User: The target is a YbaK/aminoacyl-tRNA synthetase-associated domain-containing protein, or one domain of it: MTMNLKKFLEENKIWHRFITKSRESGHTLESAELAGLDANRLAKSLVLLDEEKNAYLVIIPGPCKMNFEKARKGFGVKKLHLAPFEETKNYSGYEPGETPPIHHLVPMRTGLDKRFLQYETMYGGGGDKSLVVELKVADVVRLNKAIVSDFCSDS

The starting design is an 88-residue minibinder: GELTDEELSQEMVLLYLEMMSEVRKREVEGKEERKEKKRELRAIFEELLAIKDSERKRIGYVLLKRLVKEEGMEPLEAAKKALAKVQN

Backbone model:
């Protein structure tokens, strides 16, 4: 099964803009530099699992380190851990480092970090290591039915 | 129908983002005035979203939505009225 973000965005008439990096990268902070973007506006989308293998998505700013305690509280669950990298594609449909903040293979309960609420648009993985996608924050919330909370470590 | 607590929070965030977009578009105001309004609007929204009593939070949301969407009230003014309604 092959995901096609561009086709999804066009067919559903979702406002977007693709930005080409100067070279390929799967690393969020490097990707912000290569695309000439504010790293705070470039999201990393992380797949988490609970003890029953239910999947959750957490969308946080590139410089931010995820806080698992805040994630557990935000979703109202007792335990969460990062999905093994080799398993993330089974949930998101994308390789790590390419994962957009919307359009995932398996529906997942999704959390968006509250810091994105200060922007009208945000950036995320474009479905390819050469691409970044720009999307409206409201569309990321709406299409994921996202909860919005603090998911980041203070430091 | 009635929204669950999670659905209510999602709708409040979506309404907030719409309101913030409207504040950004008001070209008549100076850059510093718009920045101050955005800061105030964000603070009020955080208070509204933090309301633990679901019924009071819902009342605030319904009023806010009516003021903005049906009556065309200026976003910061509407937010202040909605917060005042549900703080006590």
């Amino acid at each position: 099964m092959t995901m096609n973000l561009k086709k999804f965005l066009e067919e559903n008439k979702i406002w977007h803009r693709f930005i080409t990096k100067s070279r390929e990268s799967g690393h969020t902070l490097e990707s912000a530099e290569l695309a000439g973007l504010d790293a705070n506006r470039l999201a990393k989308s992380l797949v988490l699992l609970d003890e029953e293998k239910n999947a959750y998505l957490v969308i946080i700013p590139g410089p931010c380190k995820m806080n698992f305690e805040k994630a557990r509280k935000g979703f109202g669950v007792k335990k969460l851990h990062l999905a093994p990298f080799e398993e993330t594609k089974n949930y998101s449909g994308y390789e790590p480092g390419e994962t957009p903040p919307i359009h995932h293979l398996v529906p997942m309960r999704t959390g968006l970090d509250k810091r994105f609420l200060q922007y009208e648009t945000m950036y995320g993985g474009g479905g390819d290591k050469s691409l970044v996608v720009e999307l409206k924050v409201a569309d990321v919330v709406r299409l994921n039915k996202a909860i919005v909370s603090d998911f980041c470590s203070d430091s | 129908g009635e929204l669950t607590d999670e659905e209510l929070s999602q709708e409040m965030v979506l309404l907030y983002l719409e309101m913030m977009s409207e504040v950004r578009k008001r070209e008549v105001e100076g850059k510093e005035e718009r920045k101050e309004k955005k800061r105030e609007l964000r603070a009020i929204f955080e208070e509204l979203l933090a309301i633990k009593d679901s019924e009071r939070k819902r009342i605030g949301y319904v009023l806010l939505k009516r003021l903005v969407k049906e009556e065309g009230m200026e976003p910061l003014e509407a937010a202040k009225k909605a917060l005042a309604k549900v703080q006590n």

Where does it sit?

Model: Its first helix lies across a hydrophobic patch formed by the target's Leu117, Val137, Ala138, Val141 and Val148, bordered by Arg109, Glu120 and Lys145. Residues numbered above 100 are always the target's, and the rest are the binder's. All structures and binding changes here are computed predictions, not measurements. Each mutant is compared with the template, the best design so far.

User: In helix 1, Gln10 hydrogen-bonds to the target's Lys145 backbone and rests against Lys145 and Ala146. Is Q10Y predicted to strengthen or weaken binding?

Model: To weaken it. Tyr10 touches Val141 and Lys145 without that bond. Despite gains elsewhere, binder Leu14, Leu17 and Arg24 each lose a contact, so the large ring may unsettle the helix.

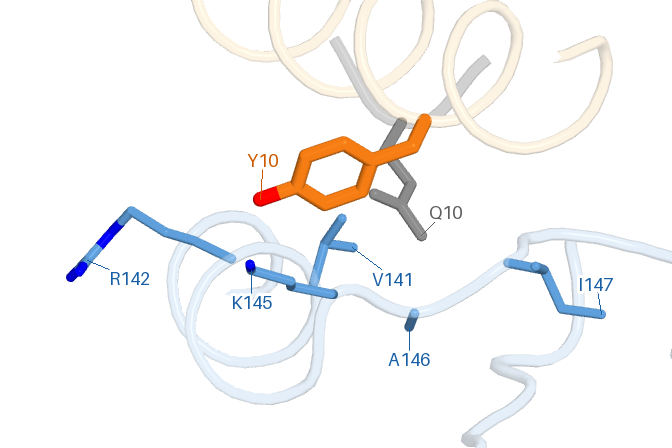
Q10Y near Val141, Lys145 and Ala146, with the old side chain gray, the new one orange and target residues blue. The close-ups each come from a single predicted structure, whose polar contacts are dashed; the text goes by what most predictions agree on, which may be fewer bonds.

User: Leu17, also in helix 1, nestles against Leu117, Val137 and Ala138. After L17H, does predicted binding go down?

Model: Yes, steeply, and no reliable bound arrangement emerges. A polar ring probably suits this greasy patch poorly.

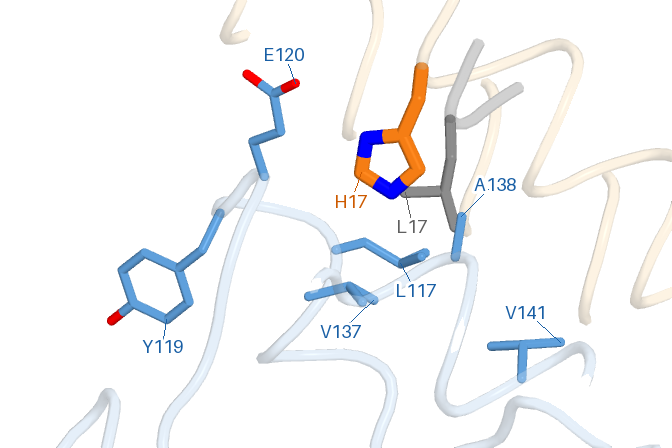
L17H with the target's Leu117, Val137 and Ala138.

User: What happens to binding if Gln10, with its bond to Lys145, undergoes Q10E?

Model: It likely falls sharply, and the binder's placement becomes uncertain. Glutamate keeps glutamine's shape, so its charge may be unwelcome beside Val141 and the backbone carbonyls.

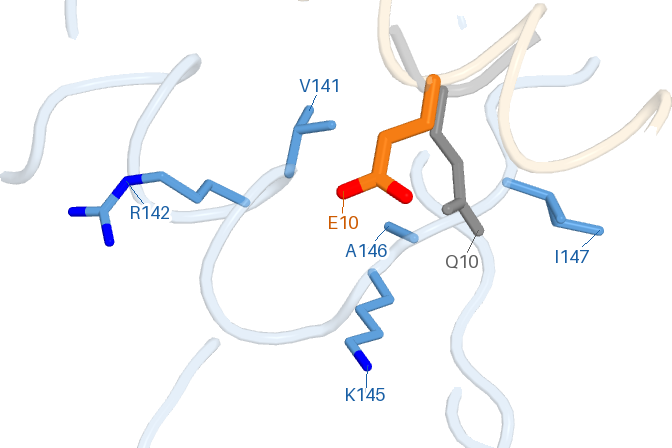
Q10E beside the target's Val141, Lys145 and Ala146.

User: Glu6, early in helix 1, forms a salt bridge with Arg109 and touches Ile147. Would E6I likely compromise the binder's hold?

Model: Yes, it likely would. Ile6 makes no lasting contact, and a new salt bridge between binder Arg24 and Glu120 apparently cannot make up for the lost one.

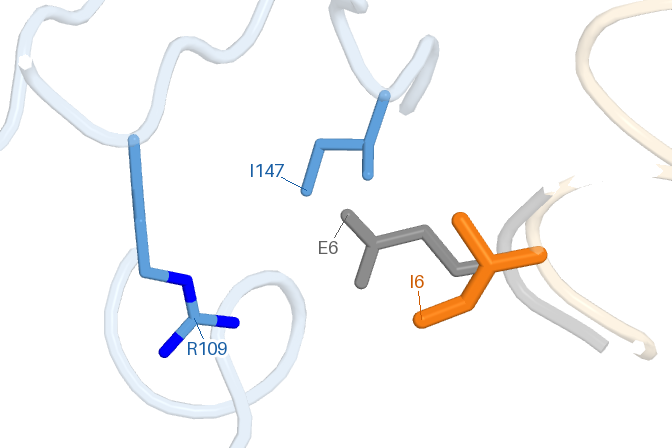
E6I with the target's Arg109 and Ile147.

User: In helix 1, Val13 contacts Val141 and Val148, while Leu14 contacts Ala138, Val141 and Arg142. Do V13I and L14Y together strengthen or weaken predicted binding?

Model: They weaken it. Ile13 meets Leu117 and Val148, while Tyr14 touches Val141 and bonds to the Ala146 backbone. The binder shifts, gaining some contacts but losing those of Glu6 and Gln10's bond to Lys145. Added bulk may be responsible, though neither mutation can be blamed individually.

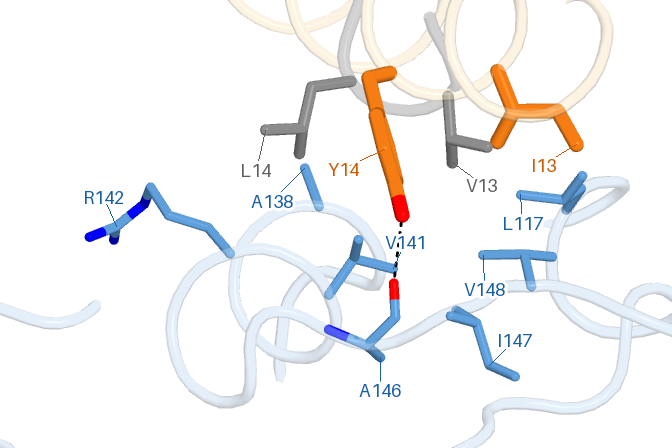
V13I and L14Y around the target's Ala138, Val141 and Val148.

User: Arg24 in helix 1 bonds to the Gln118 backbone and leans on Glu120. Arg42 in helix 2 only grazes Gln118. With R24S and R42Q, does binding drop?

Model: Yes, it is predicted to. Neither replacement keeps a stable contact. Arg24 has more to lose, but this pair cannot separate the two effects.

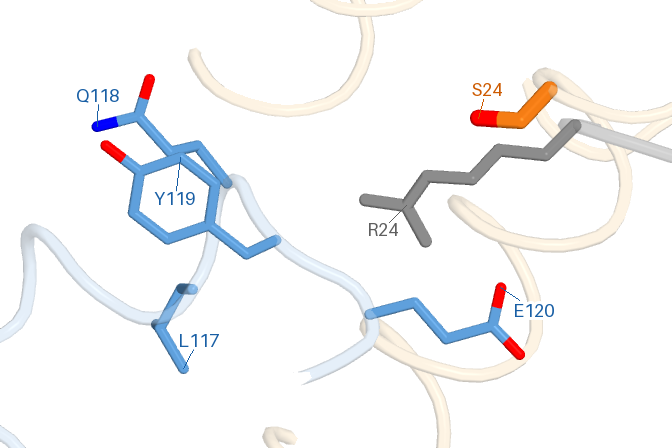
R24S near the target's Gln118 and Glu120.

User: What happens with R24Y alone, at that same contact with Gln118 and Glu120?

Model: Binding likely goes down. Tyr24 still lies against Glu120, but lacks the backbone bond and a positive charge to complement the acid. Binder Tyr16 gains a bond to the Leu117 backbone, apparently too little to compensate.

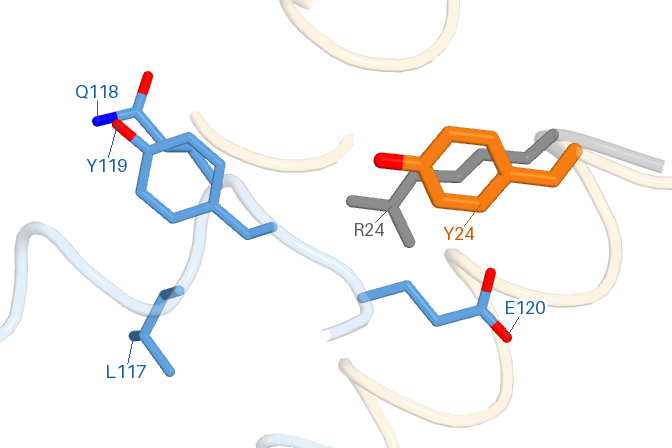
R24Y alongside the target's Gln118 and Glu120.

User: Would R24I, in place of the arginine reaching those two residues, compromise the hold?

Model: Yes, probably. Ile24 scarcely reaches Glu120, and the Gln118 bond disappears. The replacements together suggest that this position favors arginine's reach and hydrogen-bond donors.

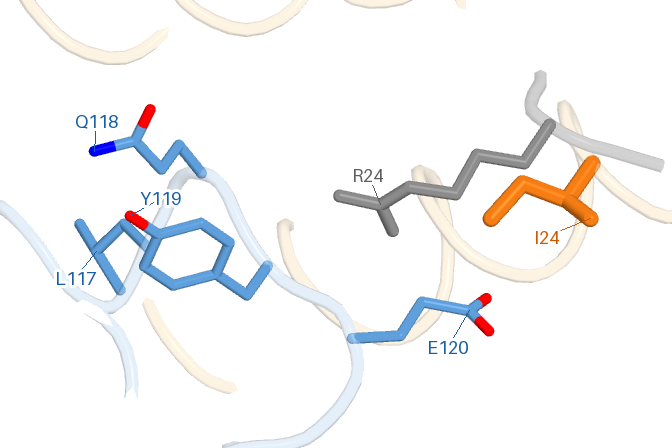
R24I facing the target's Gln118 and Glu120.

User: Tyr16 in helix 1 just brushes Leu117, as Arg42 does Gln118. Is the mutant with Y16F and R42F predicted to bind more strongly or weakly?

Model: More strongly, so it becomes the template. Both phenylalanines settle against Leu117, and binder Glu46 gains a salt bridge with Lys114, although Leu14 loses touch with Arg142. Burying Leu117 plausibly helps, but the credit belongs to the pair.

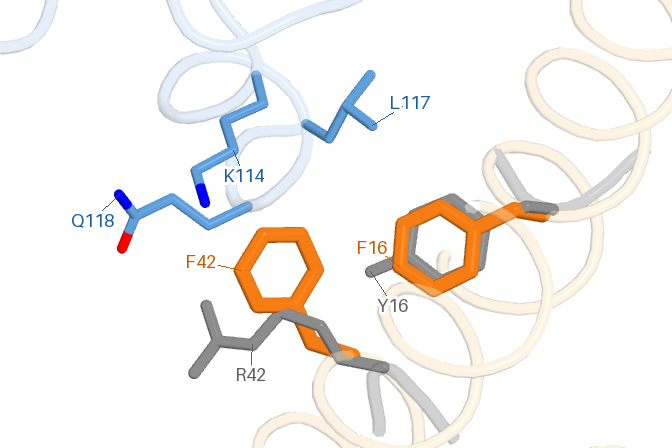
Y16F and R42F around the target's Lys114, Leu117 and Gln118.

User: Leu49 in helix 2 has no consistent target contact. After L49Y, does predicted binding go down?

Model: No, it goes up, and this mutation joins the template. Tyr49 rests on Val148 and hydrogen-bonds to its backbone. The longer side chain seems to bridge a gap, offering both a ring and a hydroxyl to the target's strand.

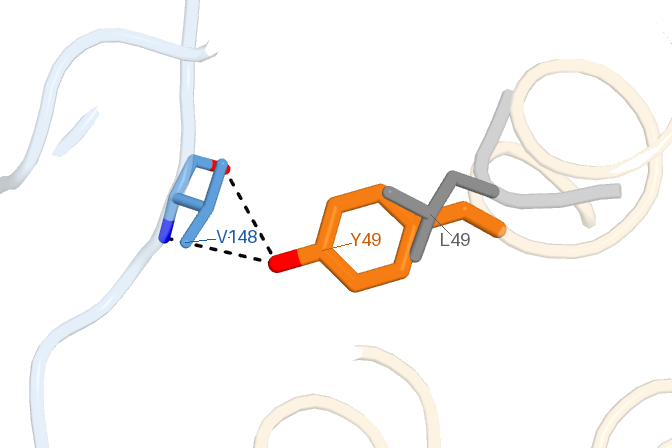
L49Y next to the target's Val148.

User: Leu17 still sits against Leu117, Val137 and Ala138. What happens in the L17F mutant?

Model: Binding likely drops a long way. Phe17 touches the same residues, but Leu14 loses Val141 and Arg24 loses its Gln118 bond. The ring may prop the helix away, suggesting that shape matters as well as hydrophobicity.

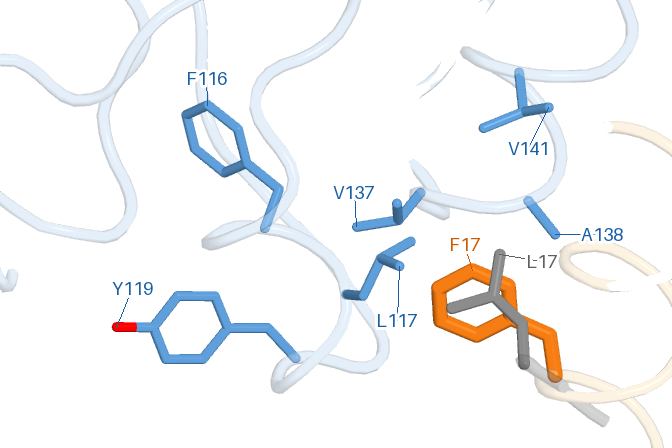
L17F among the target's Leu117, Val137 and Ala138.

User: Would L17K, at that same hydrophobic contact, compromise the hold?

Model: Yes, likely severely. No dependable complex is predicted, presumably because burying a charge among nonpolar side chains is costly.

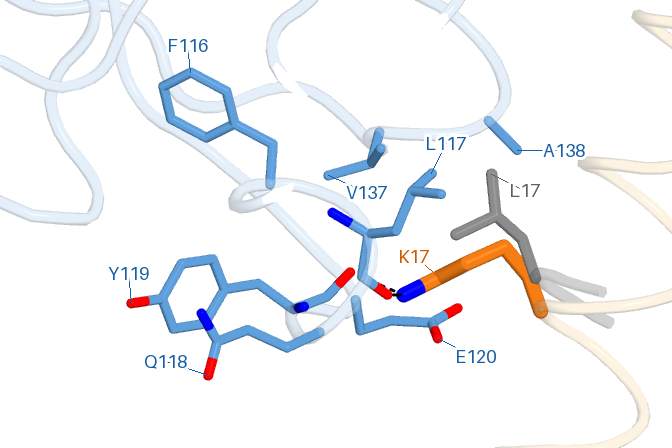
L17K with the target's Leu117, Val137 and Ala138.

User: Met20 in helix 1 lightly touches Leu117 and Gln118. Is M20I predicted to strengthen or weaken binding?

Model: To weaken it greatly. Ile20 still skims Leu117, and so small a contact change does not explain the drop.

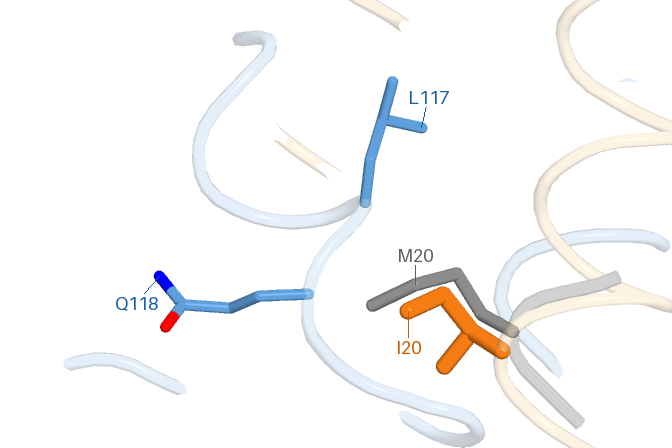
M20I near the target's Leu117 and Gln118.

User: In the current template, Gln10 touches Lys145 and bonds to its backbone. After Q10V, does binding fall?

Model: No, it is predicted to rise, and Val10 is carried forward. It stays against Lys145 without the hydrogen bond, so that bond is dispensable here. A compact, uncharged side chain may fit better than tyrosine or glutamate, though those mutants come from an earlier template.

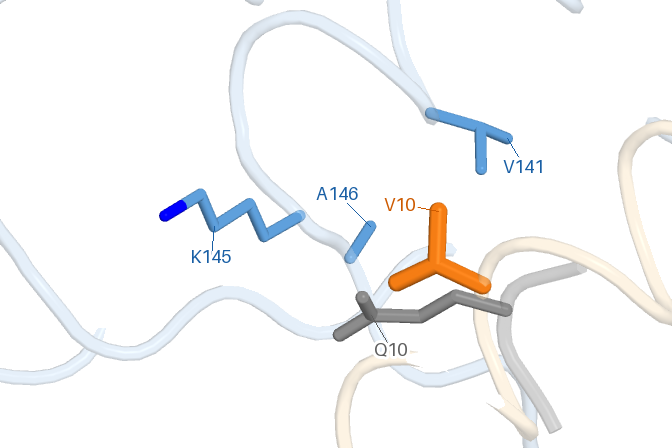
Q10V beside the target's Val141, Lys145 and Ala146.

User: Leu14 covers Ala138, Val141 and Arg142, and Leu17 covers Leu117, Val137 and Ala138. What happens with L14Y plus L17I?

Model: Binding likely plummets, leaving no trustworthy placement to inspect. Reshaping two central leucines may spoil the fit, but their separate effects are unknown.

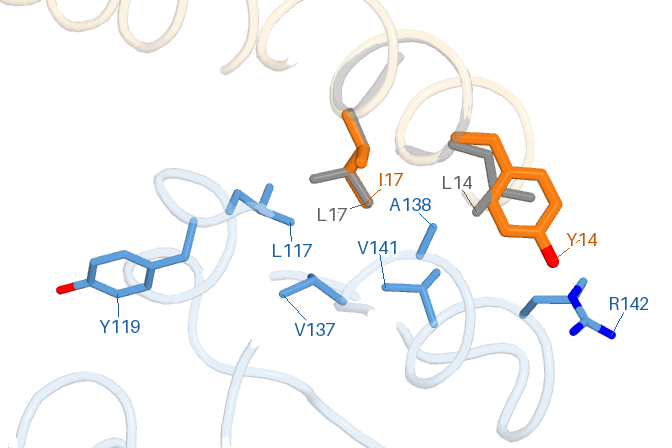
L14Y and L17I over the target's Leu117, Val137, Ala138 and Val141.

User: Arg26 lies in a binder loop with no regular target contact. Would R26E compromise the hold?

Model: Unlikely; it probably stays about the same. Glu26 also stays clear of the target, which may be why reversing the charge matters little. The template keeps Arg26.

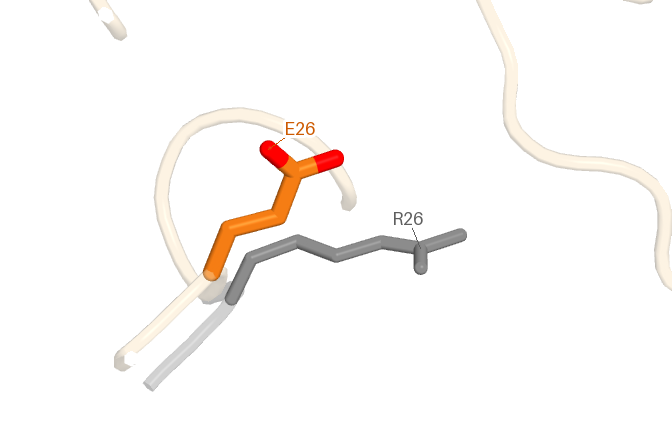
R26E, with no target residue close enough to be drawn.

User: Val10 touches Lys145, and Phe42 lies against Lys114 and Leu117. Do V10N and F42K together strengthen or weaken predicted binding?

Model: They weaken it markedly. Asn10 keeps the Lys145 contact and bonds to the Ala146 backbone, and Glu6 regains Arg109 and Ile147. However, Lys42 makes no lasting contact, and Glu46 loses its bridge to Lys114. Loosening of helix 2 is a plausible cause, though neither mutation is isolated.

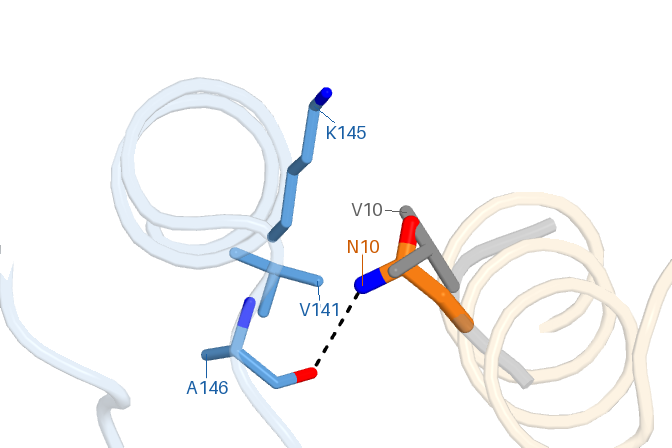
V10N near the target's Val141, Lys145 and Ala146.

User: Which design is best overall?

Model: The one carrying Q10V, Y16F, R42F and L49Y, predicted to bind far better than the start, with a confidently modelled interface: GELTDEELSVEMVLLFLEMMSEVRKREVEGKEERKEKKRELFAIFEELYAIKDSERKRIGYVLLKRLVKEEGMEPLEAAKKALAKVQN

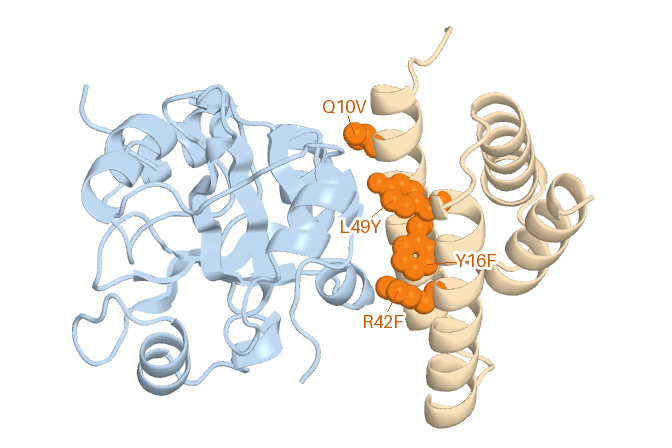
The final complex, with the target pale blue, the binder pale orange and side chains that differ from the start as orange spheres.

User: What does this target want from a binder?

Model: The predictions favor a closely fitted hydrophobic center, with binder Val13, Leu14 and Leu17 over the target's Leu117, Val137, Ala138, Val141 and Val148. Around it, they favor compact Val10 against Lys145, the Phe16 and Phe42 pair on Leu117, and Tyr49 reaching the Val148 backbone. At the rim, Arg24 engages Gln118 and Glu120, while Glu46 pairs with Lys114. Met20 is worth keeping, as is Glu6, although its salt bridge is absent from the final model.

They disfavor rings or charge at position 17, tyrosine or glutamate at 10, isoleucine at 20, replacing Arg24, and the combinations containing Tyr14. A new hydrogen bond does not guarantee better predicted binding, especially when neighboring contacts are lost.